The surface we are looking at is one face of a small domain: a few strands lined with short greasy side chains, edged by acidic residues, with proline-containing loops at the rim. It belongs to a DUF4926 domain-containing protein from the Terrabacteria group. Our binder is a nanobody, a single antibody domain that reaches its target mostly through three loops, CDR1, CDR2 and CDR3. Everything I show, structures and outcomes alike, is computed by a model; nothing has been measured. Residues are numbered sequentially along each chain.

Target sequence: MNELDVVELAVDVPEEGVKAGEVGTIVLVHGNPVEAYEVEFVNPDGSTLAMFALRPEQIRPVAKPAN

Starting nanobody: QVQLQESGGGLVQPGGSLRLSCAASGLILGIKIMSWYRQAPGKERELVATTLMSGPVSQYADSVKGRFTISRDNAKNTVSLQMNSLKPEDTAVYYCNLLSYYGKVLSEYWGQGTQVTVSS

Folding the sequences together gives this model.
Amino acid sequence: MNELDVVELAVDVPEEGVKAGEVGTIVLVHGNPVEAYEVEFVNPDGSTLAMFALRPEQIRPVAKPAN
Amino acid sequence: QVQLQESGGGLVQPGGSLRLSCAASGLILGIKIMSWYRQAPGKERELVATTLMSGPVSQYADSVKGRFTISRDNAKNTVSLQMNSLKPEDTAVYYCNLLSYYGKVLSEYWGQGTQVTVSS
């Protein structure tokens, strides 16, 4: 997973007020090899709701659209 | 419906500069990622630059790094591409792309393209 990938939370993160199924965008990759991803979550209007680090196992990629 | 309109293409000499612009109209919700692609005659379409509209993360094709700069205005759903130090190999039709994600739906939109020609 890379910067600008759209990802889905696989687990709840109650300390950040987000639940499994919330969708965000990777804005930074921490570490090499990867230790964490900084993920931005947005409001419906597209403004930033929250941004925090998640471990690789806490997120999964979103399926690509059909052509 | 969402529509993308490119502008700013033209004819320029090698070493010159151009600034492309793309405005998206219509209702666009959720995550928004806008990109510039280009396609030269007889070649496949290639990604040039990408930006997240809400945040300061952008990426570039290796062939344009240091020469091209993508900029965004999330409030206006507008993205620009500043193209400096242009080369003949930059000649192509440049397309604007919008990827949006909202309500578990990933949507993709394309503009009609704007021609950039770099020739002496």

On the target, L4, V6, V23, T25 and V27 form the greasy strand patch, E3, E8 and E40 supply negative charge, and P44 and the A63 to P65 stretch sit in loops. In the starting pose, CDR1 places I31 over V6 and V23, and its G30 pairs backbone to backbone with P44. CDR2 lies along L4, T25 and V27, with S54 hydrogen-bonded to E40. CDR3 brings Y101 to V6, V23 and V62, Y102 to P44, and L106 to K64 and P65. Each mutant is compared with the best design so far, and it replaces that design only if it ranks better.

We begin in CDR3 with Y102L. This mutation is predicted to strengthen binding, so it becomes the best design so far. The binder's Y102 rests on the target's P44, while L102 has no lasting contact there. Around it, L29 moves onto P44, K104 reaches E8, and Y101 lets go of V23. The contacts at position 102 itself don't explain the gain; the rearranged neighbours may contribute.

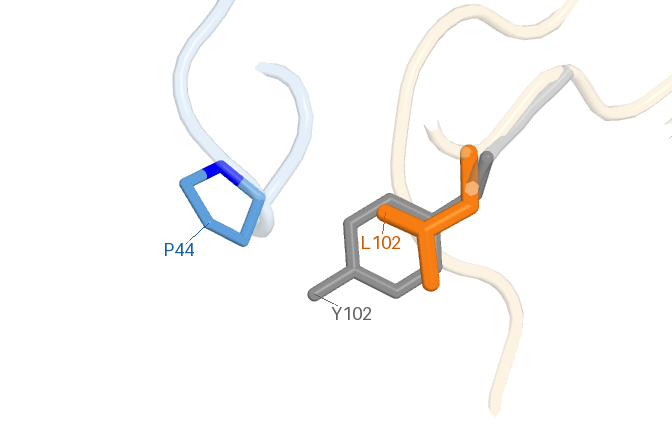
Y102L beside the target's P44, with the old side chain in gray, the new one in orange and the target in blue. Only one of the repeated predictions is pictured each time, with dashes for its possible hydrogen bonds; some don't hold up in repeat predictions, and the text doesn't count them.

Now L106Y, also in CDR3. The predicted effect is positive, and this mutant is carried forward as the best design so far. L106 touches P65 alone, whereas Y106 spreads over A63, K64 and P65. Nearby, the side chain of Y101 gains a hydrogen bond to the backbone of A63, though L29 drops its contact with P44. A likely reason is that the larger aromatic ring covers more of this loop.

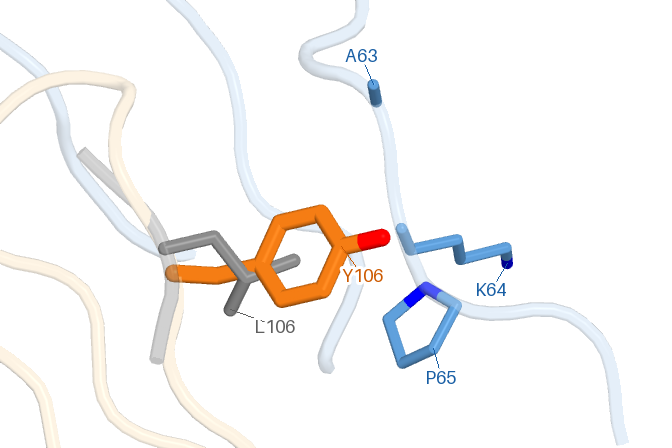
L106Y at the target loop formed by A63, K64 and P65.

In CDR2 we try L52I. It is predicted to be strongly deleterious, and the best design stays as it is. L52 sits against T25 of the target; I52 keeps that contact and adds L4, while Y106 loses A63. Leucine and isoleucine match in size and greasiness, so the listed contacts don't account for such a large drop.

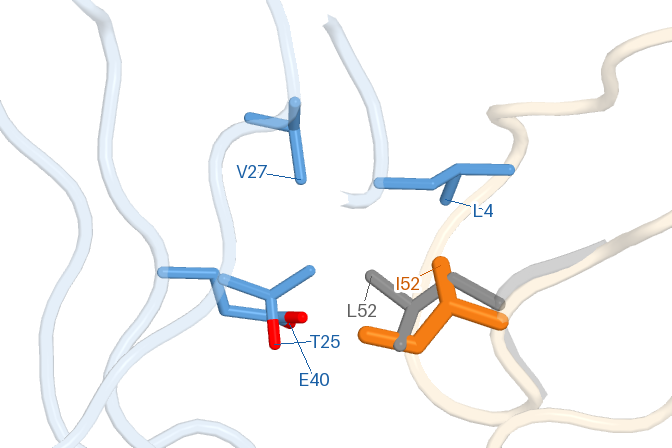
L52I on the strand patch, with target residues L4, T25, V27 and E40.

A few positions along CDR2 comes S58T. This mutant is predicted to weaken binding, and we don't keep it. S58 only grazes the target's L4, and T58 grazes both L4 and E3. With so little contact before or after, the interface gives no clear reason for the loss.

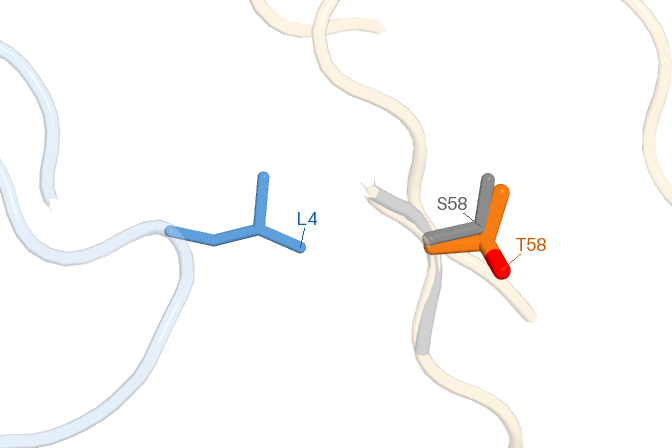
S58T near the target's L4.

Over in CDR1, consider L29W. The mutation is predicted to be neutral, so the best design so far is unchanged. L29 brushes against P44, and W29 makes a firmer contact with the same proline. It seems that extra aromatic surface at this spot on the rim buys little.

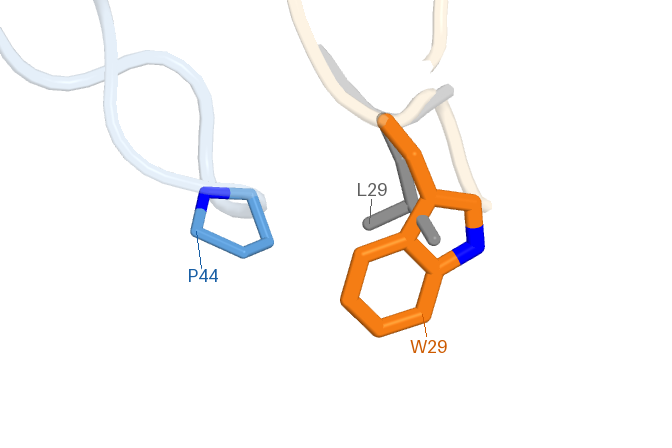
L29W facing the target's P44.

Back in CDR3, position 106 changes again, this time as Y106M. Affinity is expected to fall, and the mutation is dropped. Y106 covers A63, K64 and P65; M106 holds on to P65 only. The hydrogen bond from Y101 to the backbone of A63 goes too. Methionine is greasy but lacks the aromatic ring, which probably leaves this loop less well covered.

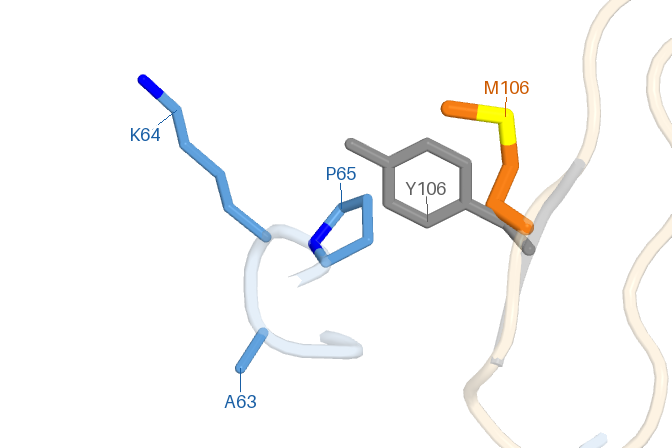
Y106M at the target's A63, K64 and P65.

The next mutant carries two mutations, G30V in CDR1 and L99F in CDR3. Together they are predicted to be severely deleterious, and the best design stands. Before the change, G30 pairs with P44 through its backbone and L99 leans on P65. Afterwards the model cannot place V30 or F99 reliably. Both mutations add bulk, which may be hard to accommodate, but the pair doesn't tell us which one does the damage.

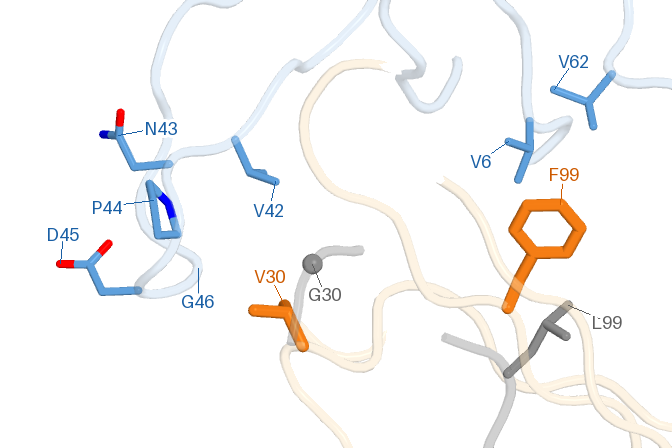
G30V and L99F, with target residues V6, V42, N43, P44, D45, G46 and V62.

Another CDR3 pair: Y101A with G103K. Binding is predicted to weaken greatly, so neither mutation is kept. Y101 touches V6 and V62 and hydrogen-bonds to the backbone of A63; A101 merely skims V6 and V23. Position 103 grazes V23 either way. Meanwhile Y106 shifts onto V62, giving up A63 and K64, and K104 loses V62. Alanine's small side chain, with no hydroxyl, plausibly explains much of this, although G103K may share the blame.

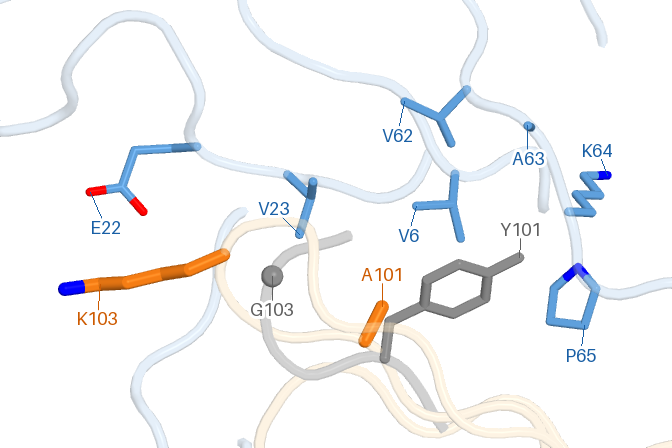
Y101A and G103K, with target residues V6, E22, V23, V62, A63, K64 and P65.

Here CDR1 and CDR3 change together, with L29Y and Y106L. The predicted effect is negative, and the best design so far remains. At 29, both leucine and tyrosine only graze P44. At 106, leucine keeps P65 but gives up A63 and K64, and Y101 again loses its hydrogen bond to the backbone of A63. Since the opposite swap, L106Y, is a predicted gain on its own, Y106L probably accounts for at least part of the loss; the share of L29Y stays open.

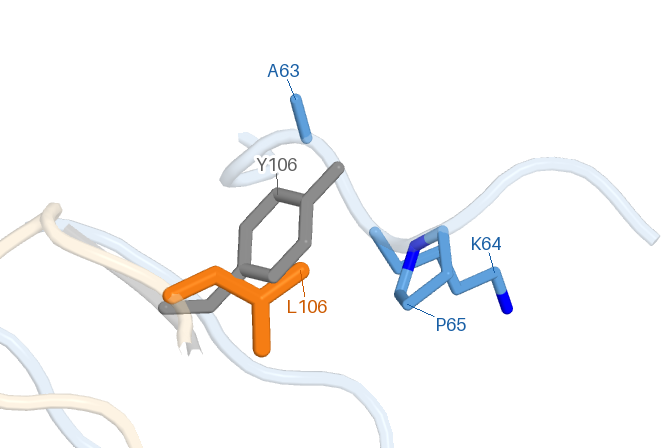
Y106L from this pair, at the target's A63, K64 and P65.

Next, S54N in CDR2 is combined with L102M in CDR3. The pair is predicted to be neutral, and the best design is not replaced. S54 hydrogen-bonds to E40, while the side chain of N54 turns to G46, touching it and bonding to its backbone. M102 settles on P44, which L102 only grazes. One polar contact replaces another at 54, which may be why little changes overall, though two effects could also be cancelling.

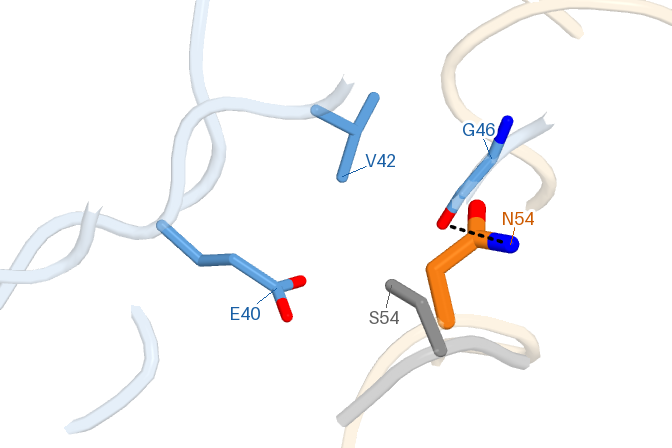
S54N from this pair, near the target's E40, V42 and G46.

Two neighbours in CDR3 now change, G103S and K104E. This mutant is expected to have greatly reduced affinity, and it is set aside. K104 forms a salt bridge with the target's E8 and also touches V62; E104 has no stable contact, and S103 loses the light touch of G103 on V23. Some contacts appear, such as L29 on P44 and Y101 on V23, but L99 and E108 both leave P65, and Y101 loses its bond to A63. The likely culprit is charge, since a glutamate facing E8 should be repelled, but G103S is not tested alone.

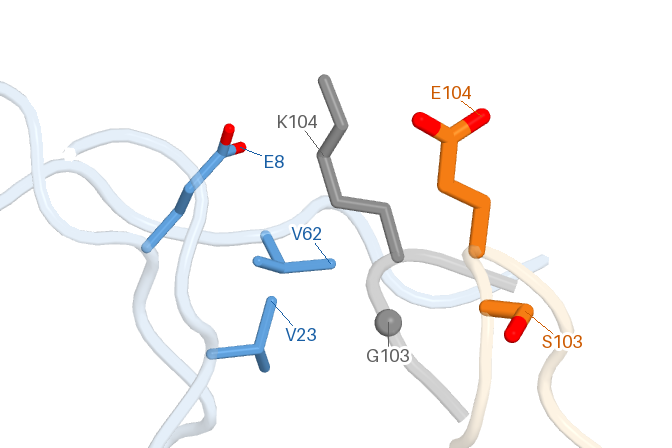
K104E and G103S, with target residues E8, V23 and V62.

Then come L29Y in CDR1 and T51P in CDR2. The two together are predicted to weaken binding severely, so the best design so far is retained. Both original residues make only slight contacts, L29 with P44 and T51 with L4, and the model finds no dependable position for either replacement. Proline restricts the backbone, which could disturb CDR2, but this pair cannot separate that from the effect of L29Y.

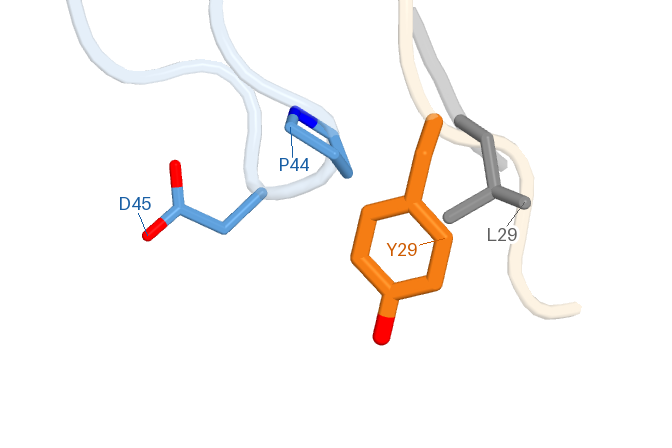
L29Y from this pair, near the target's P44 and D45.

A single mutation in CDR3 follows: L99G. It is predicted to be deleterious, and we leave it behind. L99 lies against P65, and G99 has no steady contact with the target. The losses extend to its neighbours: Y101 loses its bond to the backbone of A63, Y106 its contact with A63, and E108 its contact with P65. Glycine has no side chain to offer the proline, which probably starts the trouble.

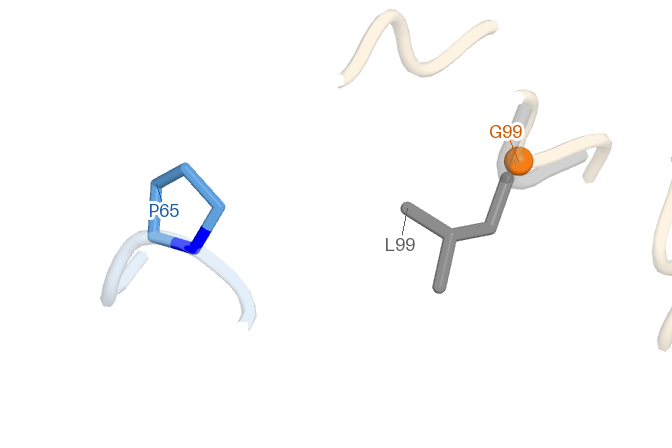
L99G beside the target's P65.

Position 54 in CDR2 returns as S54R. A large drop in affinity is predicted, and the best design holds. R54 gives up the hydrogen bond to E40 and reaches G46 and S47 instead, bonding to the backbone of G46, while Y106 loses A63. Losing E40 cannot be the whole story, because S54N loses it too, in a pair predicted to be neutral. Arginine's much greater size is a more plausible problem.

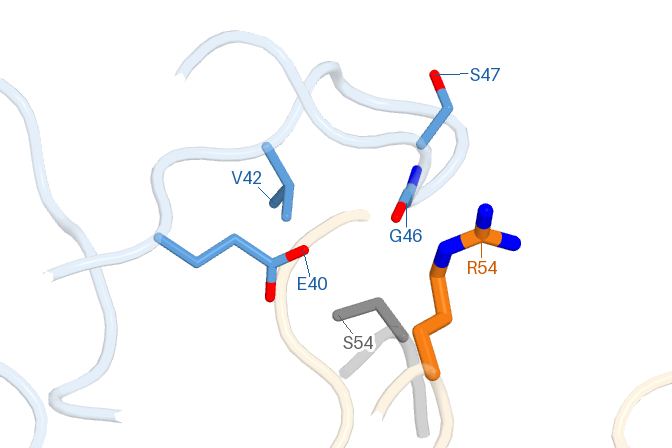
S54R near the target's E40, V42, G46 and S47.

Still in CDR2, we look at Q59S. The predicted effect is neutral, and the design we carry stays the same. Q59 hydrogen-bonds to E3 and rests on L4, whereas the shorter S59 only skims L4. Despite their place in the pose, those contacts appear to add little to the predicted binding.

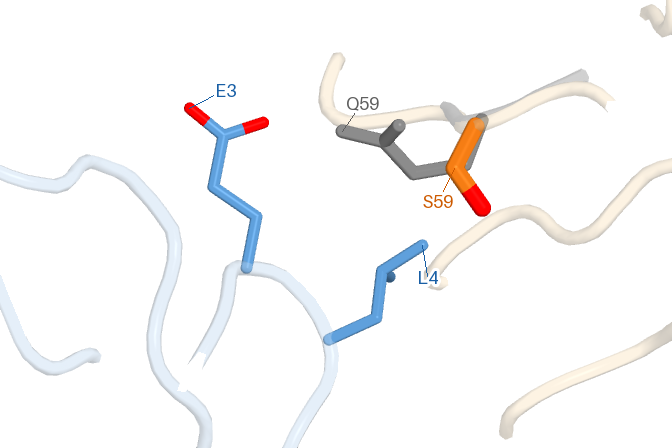
Q59S near the target's E3 and L4.

The following mutant joins G55K in CDR2 to S107D in CDR3. The pair is predicted to enhance binding, and it becomes the best design so far. G55 just grazes E40, while K55 forms a salt bridge with it, covers the target's M51 and hydrogen-bonds to T48. Position 107 touches nothing steadily before or after, and Y106 gives up A63. The opposite charges of K55 and E40 are the likely source of the gain, but a contribution from S107D cannot be excluded.

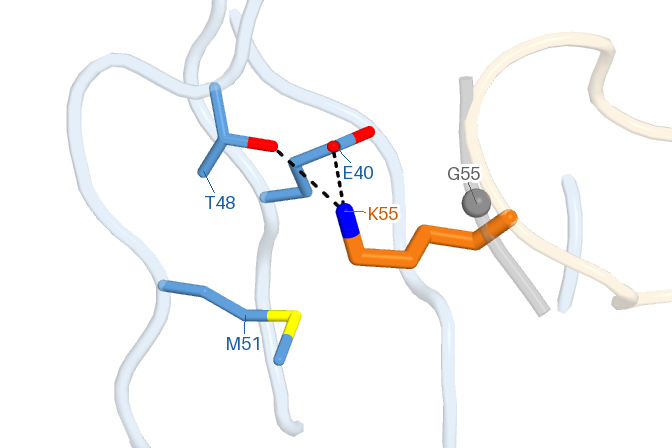
G55K from this pair, with target residues E40, T48 and M51.

On this new background, T51M in CDR2 is paired with L102I in CDR3. No real change in binding is predicted, so the best design is not updated. The binder's M51 skims L4 just as T51 does. L102 rests on P44, but I102 has no steady contact, while L52 gains one with L4. That modest exchange is consistent with a neutral result.

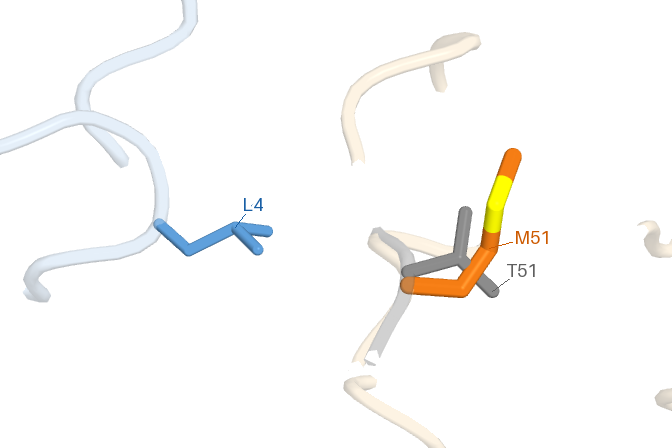
T51M from this pair, near the target's L4.

L52I now comes back in CDR2, on the updated design. It is again predicted to be deleterious, though by less than before, and it is not kept. I52 touches L4 as well as T25, and Q59 picks up E3. As in the earlier background, the contacts look slightly richer while the prediction gets worse, so they don't explain the result.

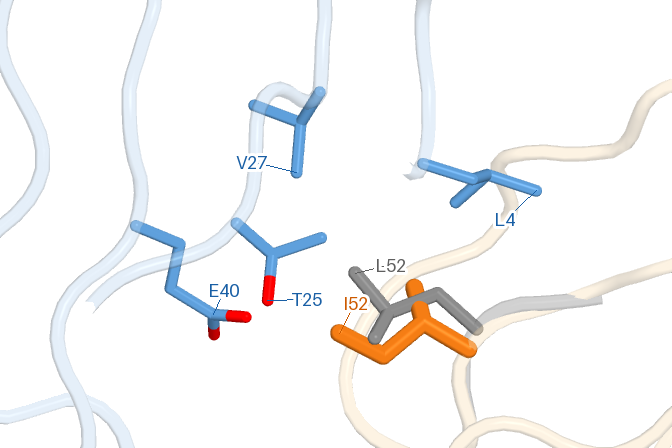
L52I in the later design, with target residues L4, T25, V27 and E40.

So the overall best is the starting nanobody with Y102L, L106Y, G55K and S107D, and it is predicted to bind far better than the start.

Final design: QVQLQESGGGLVQPGGSLRLSCAASGLILGIKIMSWYRQAPGKERELVATTLMSKPVSQYADSVKGRFTISRDNAKNTVSLQMNSLKPEDTAVYYCNLLSYLGKVYDEYWGQGTQVTVSS

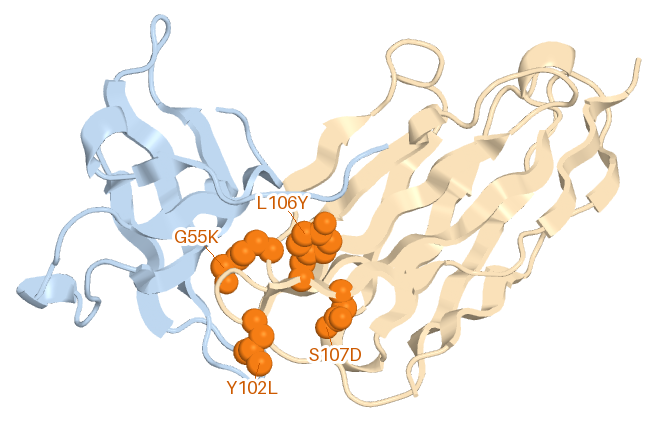
The whole complex, with the target in pale blue, the binder in pale orange and the changed side chains as orange spheres.

What does this target want from a binder? The predictions favor a broad aromatic side chain at 106, where tyrosine does better than leucine or methionine over the K64 and P65 loop. Beside it, they favor leucine at 99 against P65. Tyrosine at 101 appears valuable for reaching V6, V62 and the backbone of A63, though its loss is seen only alongside G103K.

The acidic residues call for positive charge: K104 faces E8, and K55 faces E40. Reversing the charge at 104 looks harmful and adding lysine at 55 looks helpful, but both come from pairs. Charge in the right place matters more than charge in general, since arginine at 54, close to E40, is predicted to do badly. A small polar residue is the safer choice there.

Along the strand patch, leucine at 52 is favored over isoleucine in both backgrounds, and serine at 58 over threonine. Position 59 tolerates a shorter side chain, and 29 accepts tryptophan without benefit. At 102, leucine improves on tyrosine, while methionine and isoleucine appear only in neutral pairs. Finally, be wary of valine at 30, phenylalanine at 99 and proline at 51: each belongs to a pair with a severe predicted loss, and none has been tested alone.